Designing a minibinder against a bacterial SH3 domain-containing protein

The target is an SH3 domain-containing protein from Microbacteriaceae, possibly just one domain of it. Its site combines strands carrying valine, tryptophans and acidic residues with loops and a helix that present arginines and a phenylalanine.

Target sequence: MRRATLTHTYQSPTGSPLQLRRGDTVHVGSADHPRPGFEFVLTADGHGWVPTRHLTNDRPAAVIRFAYDTTELDATIGDRITVIVDDPHVGQSWCRTPDGREGWLPRDILG

Starting binder, 63 residues: MEEIKISKEELKAMAEYFMRKAEEFDGEVFDNILEKLEKAYEEKGGLTYDEFYELLDKLLDEQ

Modelled complex:
């Protein structure tokens, strides 16, 4: 684990986070604004963006290969955060705030 | 083209993340999978992220 200081304020666009488990079937849908390295998925529990490598190759129905939590953090410039997992392929890191919240942040704002 | 390599510290963190996000976490299963991942890491002199994900996929299927 390492510490980082945010170089920018980040406000996530997400509503309800989606918890995906290995073996879950999802529908790979369309979205207006593609995110490189991600696919937009729909489930009975909601929708979210999932790294392409977490999915089997089948379309439009795919299966989750690796568990994934779509939670994104909101954070303020200058916040000190703990980086737990780095994912350079999609440019995100799973982080923890001092008040104990966990979620993804863009790697390019972690100083 | 060069592939991004995972560090040994990151390999452990990612394996723990994926297994803790599973519906049912089992510490003995985690220890066994981690041991196999670390062995492969040492035998190959490192792993790329692609190699890590493919090996983890295989190991999770074997459980």
């Amino acid at each position: 684990m390492r510490r980082a200081t945010l170089t920018h304020t980040y406000q996530s666009p997400t509503g309800s986070p989606l918890q995906l488990r290995r073996g879950d079937t999802v529908h790979v849908g369309s979205a207006d604004h593609p995110r490189p390295g991600f696919e937009f998925v729909l489930t009975a529990d909601g929708h979210g963006w999932v790294p392409t490598r977490h999915l089997t190759n089948d379309r439009p129905a795919a299966v989750i290969r690796f568990a994934y939590d779509t939670t994104e953090l909101d954070a303020t410039i200058g916040d000190r955060i703990t980086v737990i997992v780095d994912d350079p392929h999609v440019g995100q890191s799973w982080c923890r705030t001092p008040d104990g919240r966990e979620g993804w942040l863009p790697r390019d704002i972690l100083g | 083209m060069e592939e991004i390599k995972i560090s040994k510290e990151e390999l452990k963190a990612m394996a723990e993340y994926f297994m803790r996000k599973a519906e049912e976490f089992d510490g003995e299963v985690f220890d066994n999978i981690l041991e196999k991942l670390e062995k492969a890491y040492e035998e190959k002199g490192g792993l790329t992220y692609d190699e890590f994900y493919e090996l983890l996929d295989k190991l999770l299927d074997e459980q």

All structures here are computed, and every outcome is a prediction drawn from them rather than a measurement.

Binder helix 1 lies along target V85, D86, W94 and W104. Helix 3 covers target F66, P88 and H89 and pairs acidic side chains with target R22, R53 and R65. Substitutions always refer to the binder, and each mutant is built on and compared with the running best.

The first mutant is M14W, in helix 1, where methionine touches only target V85. The predicted verdict is favorable, and it becomes the running best. Tryptophan packs against target V85, D86, D87 and W104 and hydrogen bonds to the D86 backbone. A broad ring with an NH donor probably suits this partly greasy, partly polar surface.

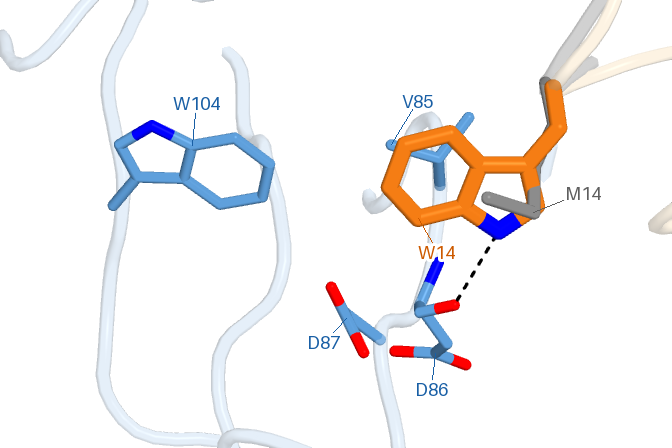
M14W beside target V85, D86, D87 and W104, with the old side chain gray, the new one orange and target residues blue. In every panel, a dashed line is a polar contact in that particular model; the text goes by what most predictions agree on, which may be fewer bonds.

E10M/A22Y changes two helix 1 residues: E10 sits near the like-charged target D86, and A22 has no steady contact. Grafting the pair onto the running best leaves its predicted grip about the same, so neither is kept. M10 rests on target V85 and D86, and Y22 reaches target R22, but the extra packing brings no evident benefit.

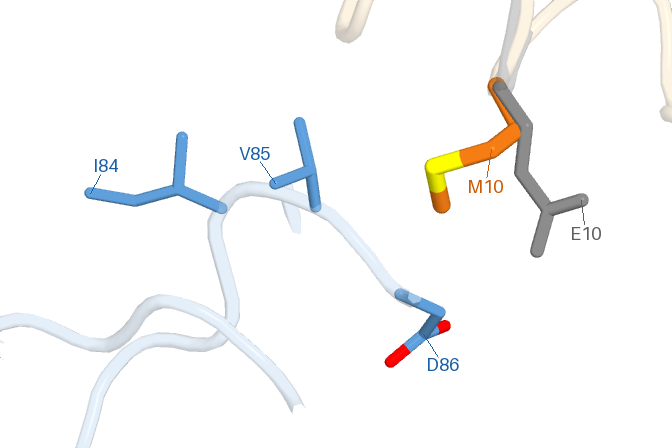
E10M with target I84, V85 and D86.

W14Y swaps the ring lying against target V85, D86, D87 and W104. With this change, predicted affinity slips, and tryptophan stays. Tyrosine hydrogen bonds to target D87 but misses W104 and the D86 backbone bond, suggesting that the smaller ring fits less well.

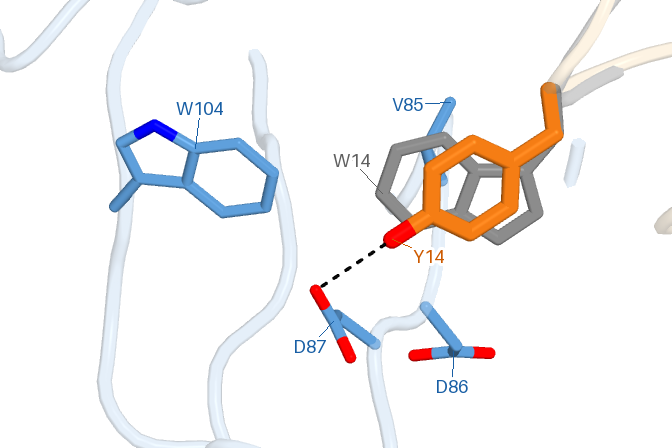
W14Y with target V85, D86, D87 and W104.

E23D shortens a loop residue that forms a salt bridge with target R21. If it is applied, binding is expected to stay flat, and the running best stands. Aspartate keeps both the bridge and the packing, so either length apparently serves.

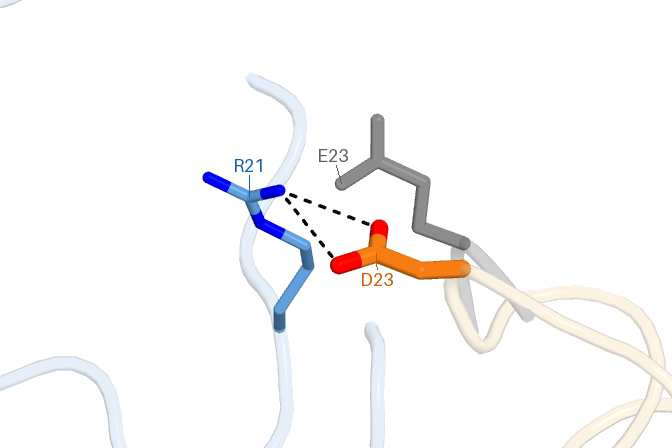
E23D with target R21.

E10Q/Y53F neutralizes the glutamate near target D86 and removes the hydroxyl from a helix 3 ring lying on target R53 and F66. The pair seems to help predicted binding, and both substitutions are carried forward. Q10 hydrogen bonds to the backbone of target I84 and D86, while F53 keeps the tyrosine's partners. The new bonds or a more hydrophobic ring could be responsible, but neither change is tested alone.

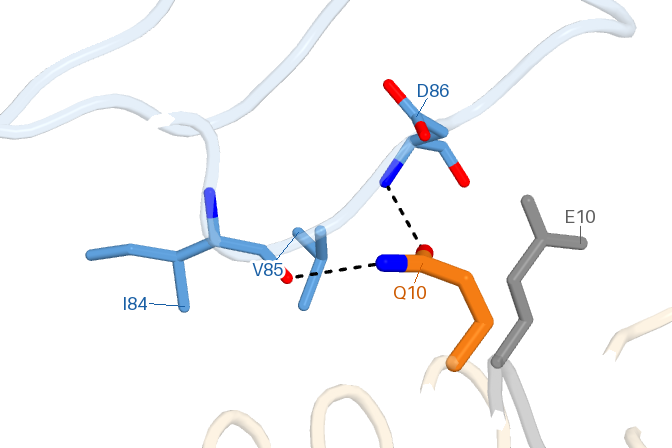
E10Q with target I84, V85 and D86.

E35S alters a helix 2 position with no steady target contact. The computed verdict is neutral, and it is not adopted. Serine makes no lasting contact either, as expected away from the interface.

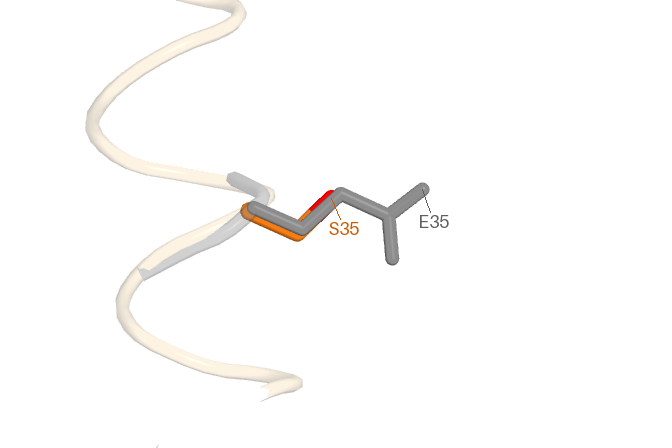
E35S, with no target residue near enough to draw.

Next is A13S/R20K/D57S/L60K. In helix 1, A13 grazes target I84 and V85, and R20 pairs with target E102. In helix 3, D57 bridges target R22 and R65, and L60 lies on R22 and F66. Together these substitutions sharply loosen the predicted grip and are dropped. The binder cannot be placed reliably, so new contacts are unknown. Removing an acid and adding a lysine beside target arginines is a plausible cause.

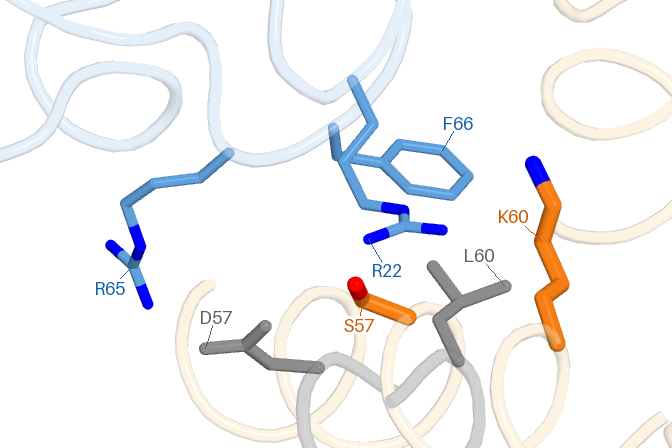
D57S and L60K with target R22, R65 and F66.

W14Y/Y17R/F18Y/D61G revisits position 14 with three other contacts. Y17 packs on target W94 and W104 and bonds to the D69 backbone, F18 touches target H54, F66 and A67, and D61 pairs with target R22. Predicted affinity falls, so the set is discarded. R17 gains a salt bridge to target D69, but positions 14 and 17 both lose W104, Y18 loses F66, and G61 hardly reaches R22. W14Y is already unfavorable alone, so the others' share is unclear.

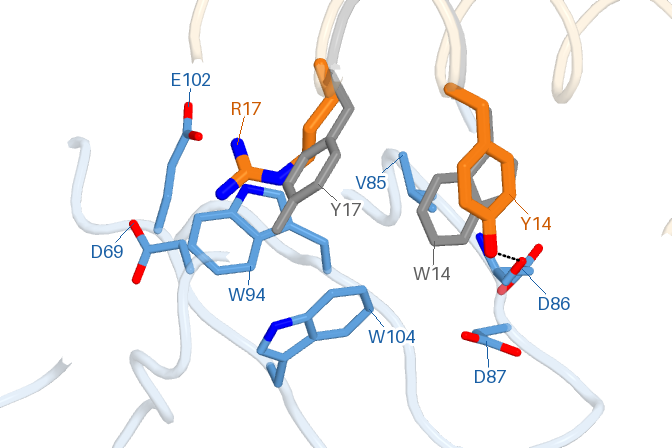
W14Y and Y17R with target D69, V85, D86, D87, W94, E102 and W104.

A13M/E23P replaces the alanine skimming target I84 and V85 and the loop glutamate resting on target R21. Binding is predicted to hold level, and neither is kept. M13 only brushes target M1, I84 and V85, while P23 still touches R21, suggesting that position 23 need not be charged.

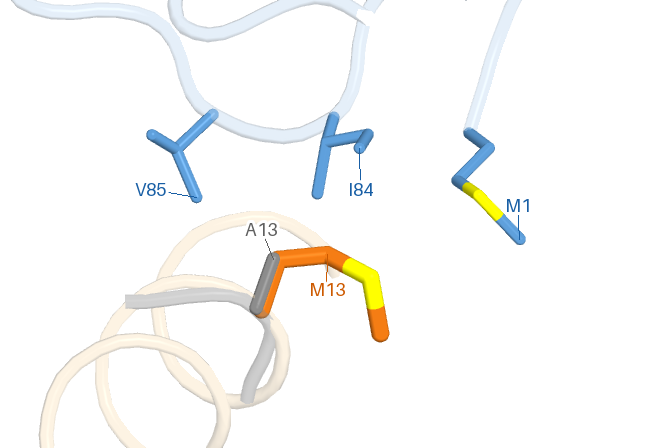
A13M with target M1, I84 and V85.

F53D puts an acid in place of the ring on target R53 and F66. This appears to hurt modelled binding, so phenylalanine remains. D53 still touches target F66 and forms a salt bridge with R53, but binder D50 loses its own bridge to that arginine. The mutant probably gives up aromatic surface just to exchange one ion pair for another.

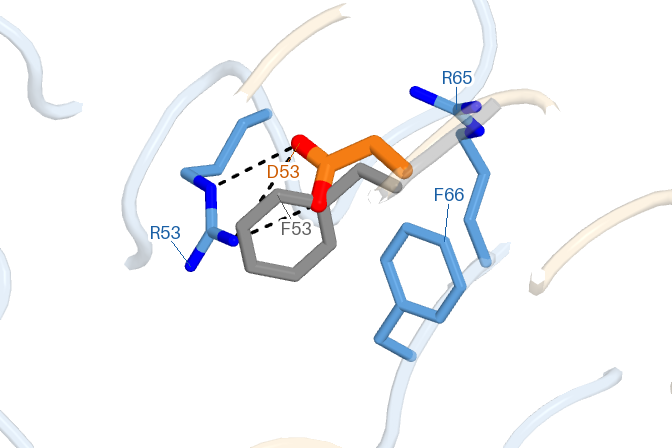
F53D with target R53, R65 and F66.

Y49V shrinks a helix 3 tyrosine that packs against target P88 and H89 and hydrogen bonds to the D86 backbone. The predicted verdict is strongly unfavorable, and tyrosine is retained. Valine reaches only target H89. Binder I4 also loses H89, and W14 loses its backbone bond and target W104, although Y17 gains contacts. The tyrosine seems to help seat the surrounding interface.

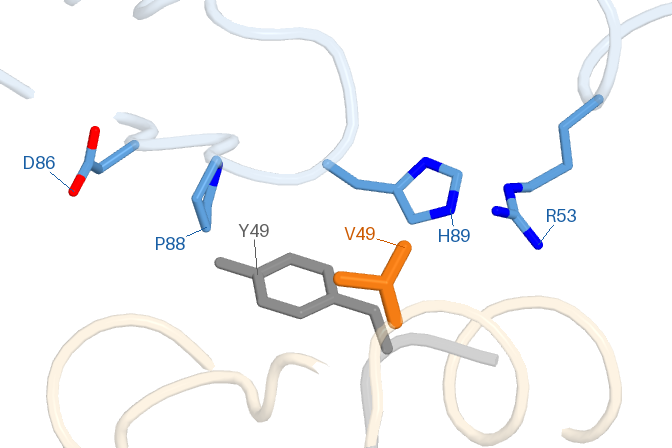
Y49V with target R53, D86, P88 and H89.

I4L/D57S changes a loop residue on target P88 and H89 and the aspartate bridging target R22 and R65. Adding them weakens the predicted grip, and both are left behind. L4 keeps the same partners, while S57 hydrogen bonds to target R22 but forms neither salt bridge. The missing charge is the likelier cause, though it is not isolated.

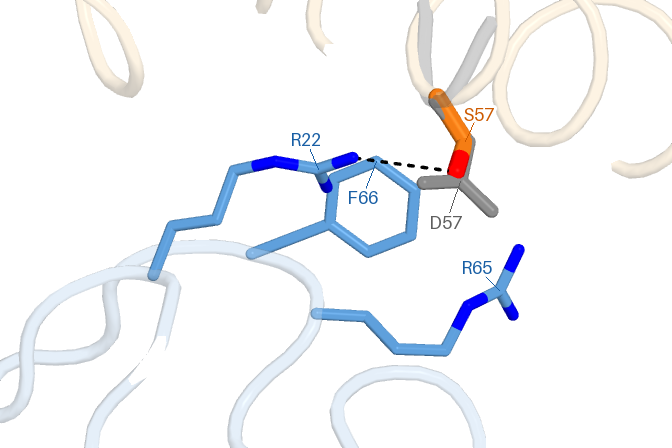
D57S with target R22, R65 and F66.

A13W places a large ring where alanine just reaches target I84 and V85. Here computed affinity declines, so alanine stays. Tryptophan packs on target M1 instead. The contacts do not explain the loss, and since methionine was tolerated in a pair, small size is no strict requirement.

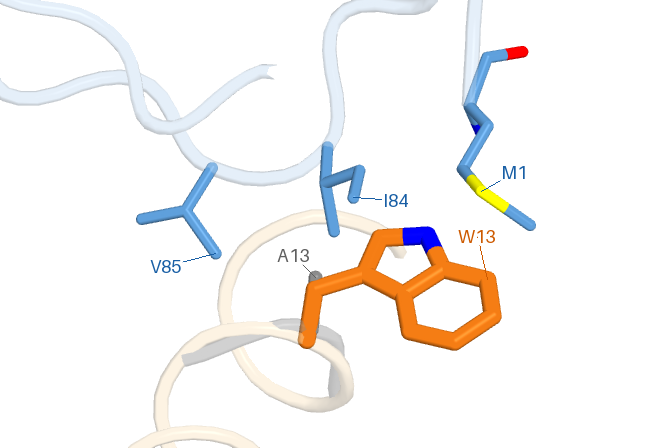
A13W with target M1, I84 and V85.

In F18H/E23Q/F53Y/L56V, the old residues touch target H54, F66 and A67 (F18), R21 (E23), R53 and F66 (F53), and F66 (L56, in helix 3). With all four applied, binding is expected to go down, and the running best stands. H18 retains only target F66, Q23 hydrogen bonds to target R21, and Y53 and V56 keep their partners. A less hydrophobic cover for F66 may be the cost.

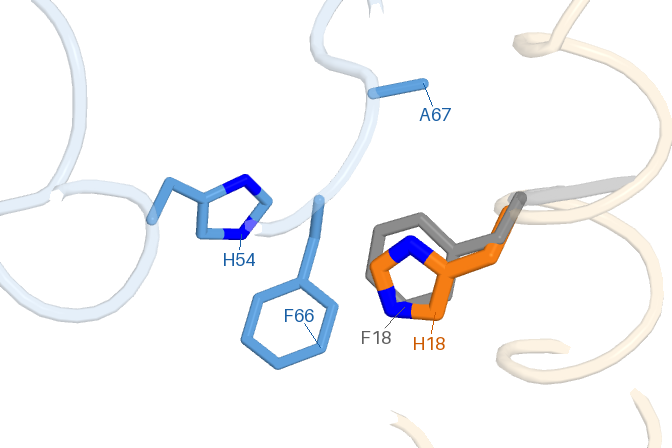
F18H with target H54, F66 and A67.

W14Y/R20Y/K21Y/E23R changes the tryptophan on target V85 through D87, the residues forming salt bridges with target E102 and D69, and the glutamate beside target R21. The combination looks harmful to predicted binding and is not kept. Y14 misses target W104, both bridges disappear, and R23 brings positive charge next to target R21. Any of these could contribute.

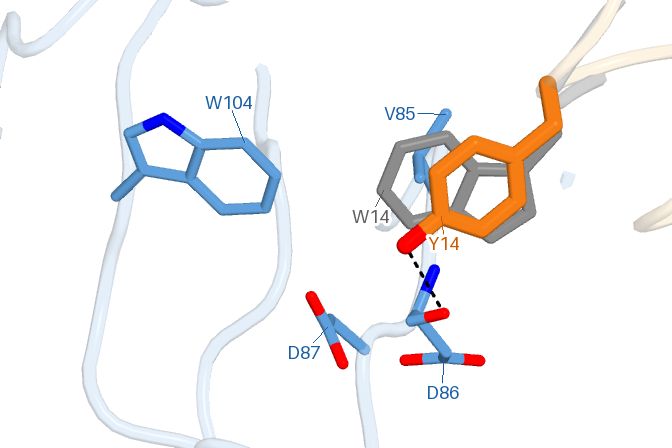
W14Y with target V85, D86, D87 and W104.

E9D shortens a helix 1 glutamate that hydrogen bonds to the backbone of target M1. The prediction is neutral, and E9 remains. Aspartate has no steady contact, so that bond probably contributes little.

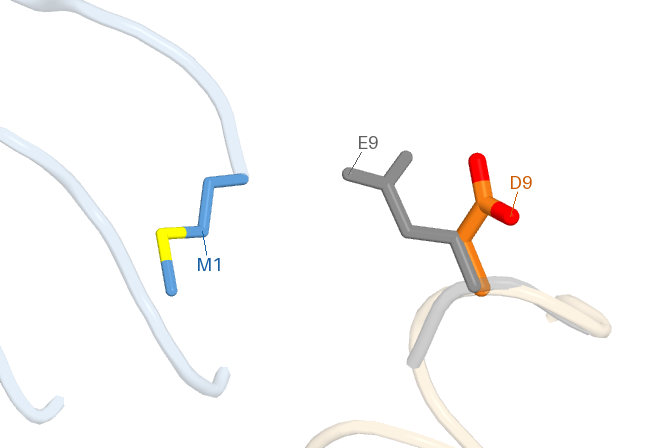
E9D with target M1.

Y49K substitutes lysine for the tyrosine contacting target D86, P88 and H89. Its predicted grip is far weaker, and it is set aside. No trustworthy binding arrangement emerges. Taken with valine, this suggests that neither a short hydrophobe nor a flexible cation replaces the ring and its hydroxyl.

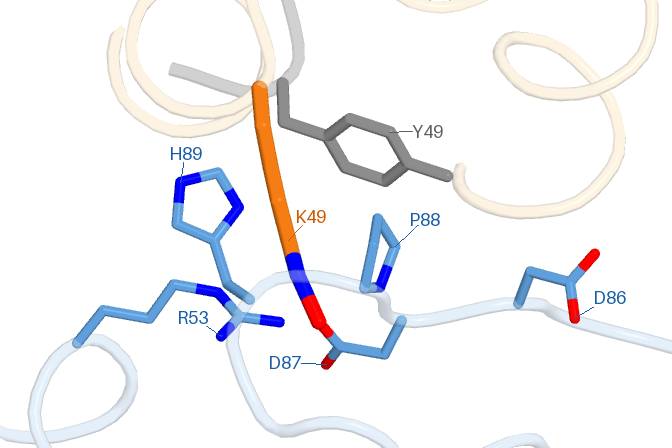
Y49K with target R53, D86, D87, P88 and H89.

E9I/W14S/Y17K/F18W reworks helix 1, where E9 bonds to target M1, W14 and Y17 cover the target's V85 and tryptophan patch, and F18 meets target H54, F66 and A67. Predicted affinity drops steeply, and nothing is carried forward. I9 and S14 scarcely touch the target, K17 lies on target V85 and W94, and W18 contacts H54, Y68, V85 and W104. Binder Y49 also loses its backbone bond. One larger ring apparently cannot make up for two removed.

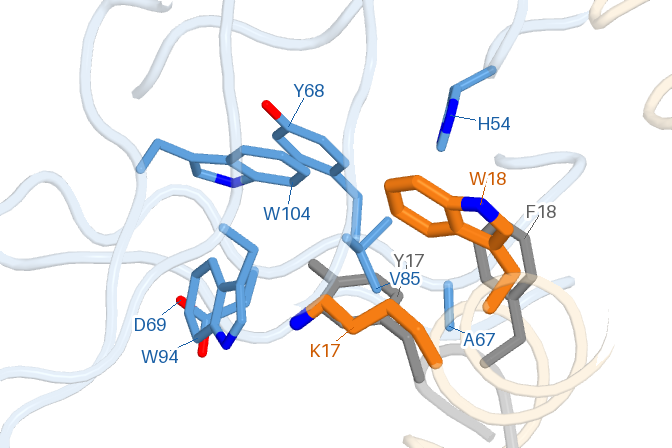
F18W and Y17K with target H54, A67, Y68, D69, V85, W94 and W104.

Q10E/F18L/E24I/L56F changes the glutamine bonded to target I84 and D86, the ring on target H54, F66 and A67, a loop residue without steady contacts, and the leucine on F66. Binding is predicted to go up, making this the running best. E10 keeps a backbone bond to target D86 despite their like charges, L18 only brushes F66, I24 stays off the target, and F56 packs on F66. Binder Y17 regains target V85, while W14 loses W104, so that contact is evidently dispensable here. Ring packing by F56 may help, but no substitution is isolated and the contacts do not clearly explain the gain.

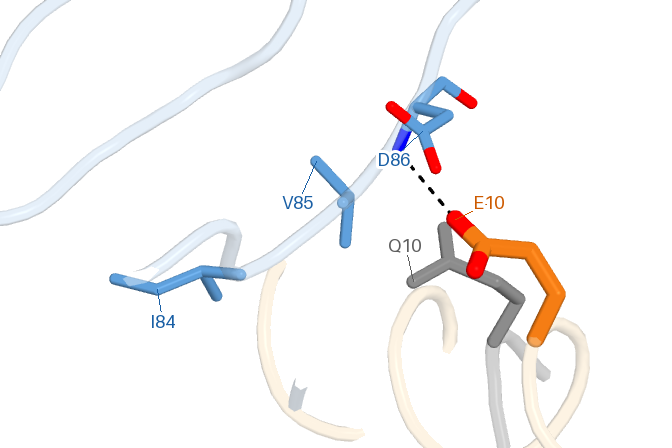
Q10E with target I84, V85 and D86.

This last mutant is the overall best, with a confidently modelled interface and far better predicted binding than the start. It carries M14W/F18L/E24I/Y53F/L56F, with position 10 back to glutamate.

Final sequence: MEEIKISKEELKAWAEYLMRKAEIFDGEVFDNILEKLEKAYEEKGGLTYDEFFELFDKLLDEQ

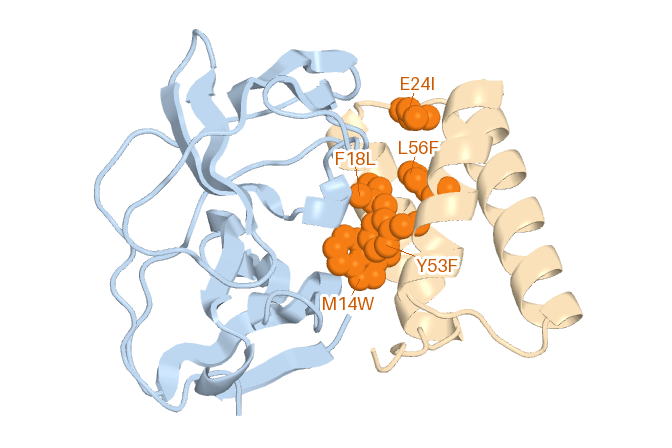
The final complex, with the target pale blue, the binder pale orange and side chains that differ from the start as orange spheres.

The predictions most clearly favor tryptophan at binder position 14, along target V85 through D87, and tyrosine at 49, against target P88 and H89, with both bonding to the D86 backbone. They also favor a ring at 53 and, less certainly, Y17 over the target tryptophans and hydrophobic F56 and L60 around target F66 and R22.

Around that core, the favored design keeps acids at 50, 54, 57 and 61 facing target arginines, and basic residues at 20 and 21 facing target E102 and D69, though these charges are never tested singly. Binder positions 9, 10, 23 and 35 look tolerant. The predictions argue against shrinking W14, replacing Y49, putting an acid at 53 or tryptophan at 13, and probably against removing the charge at 57.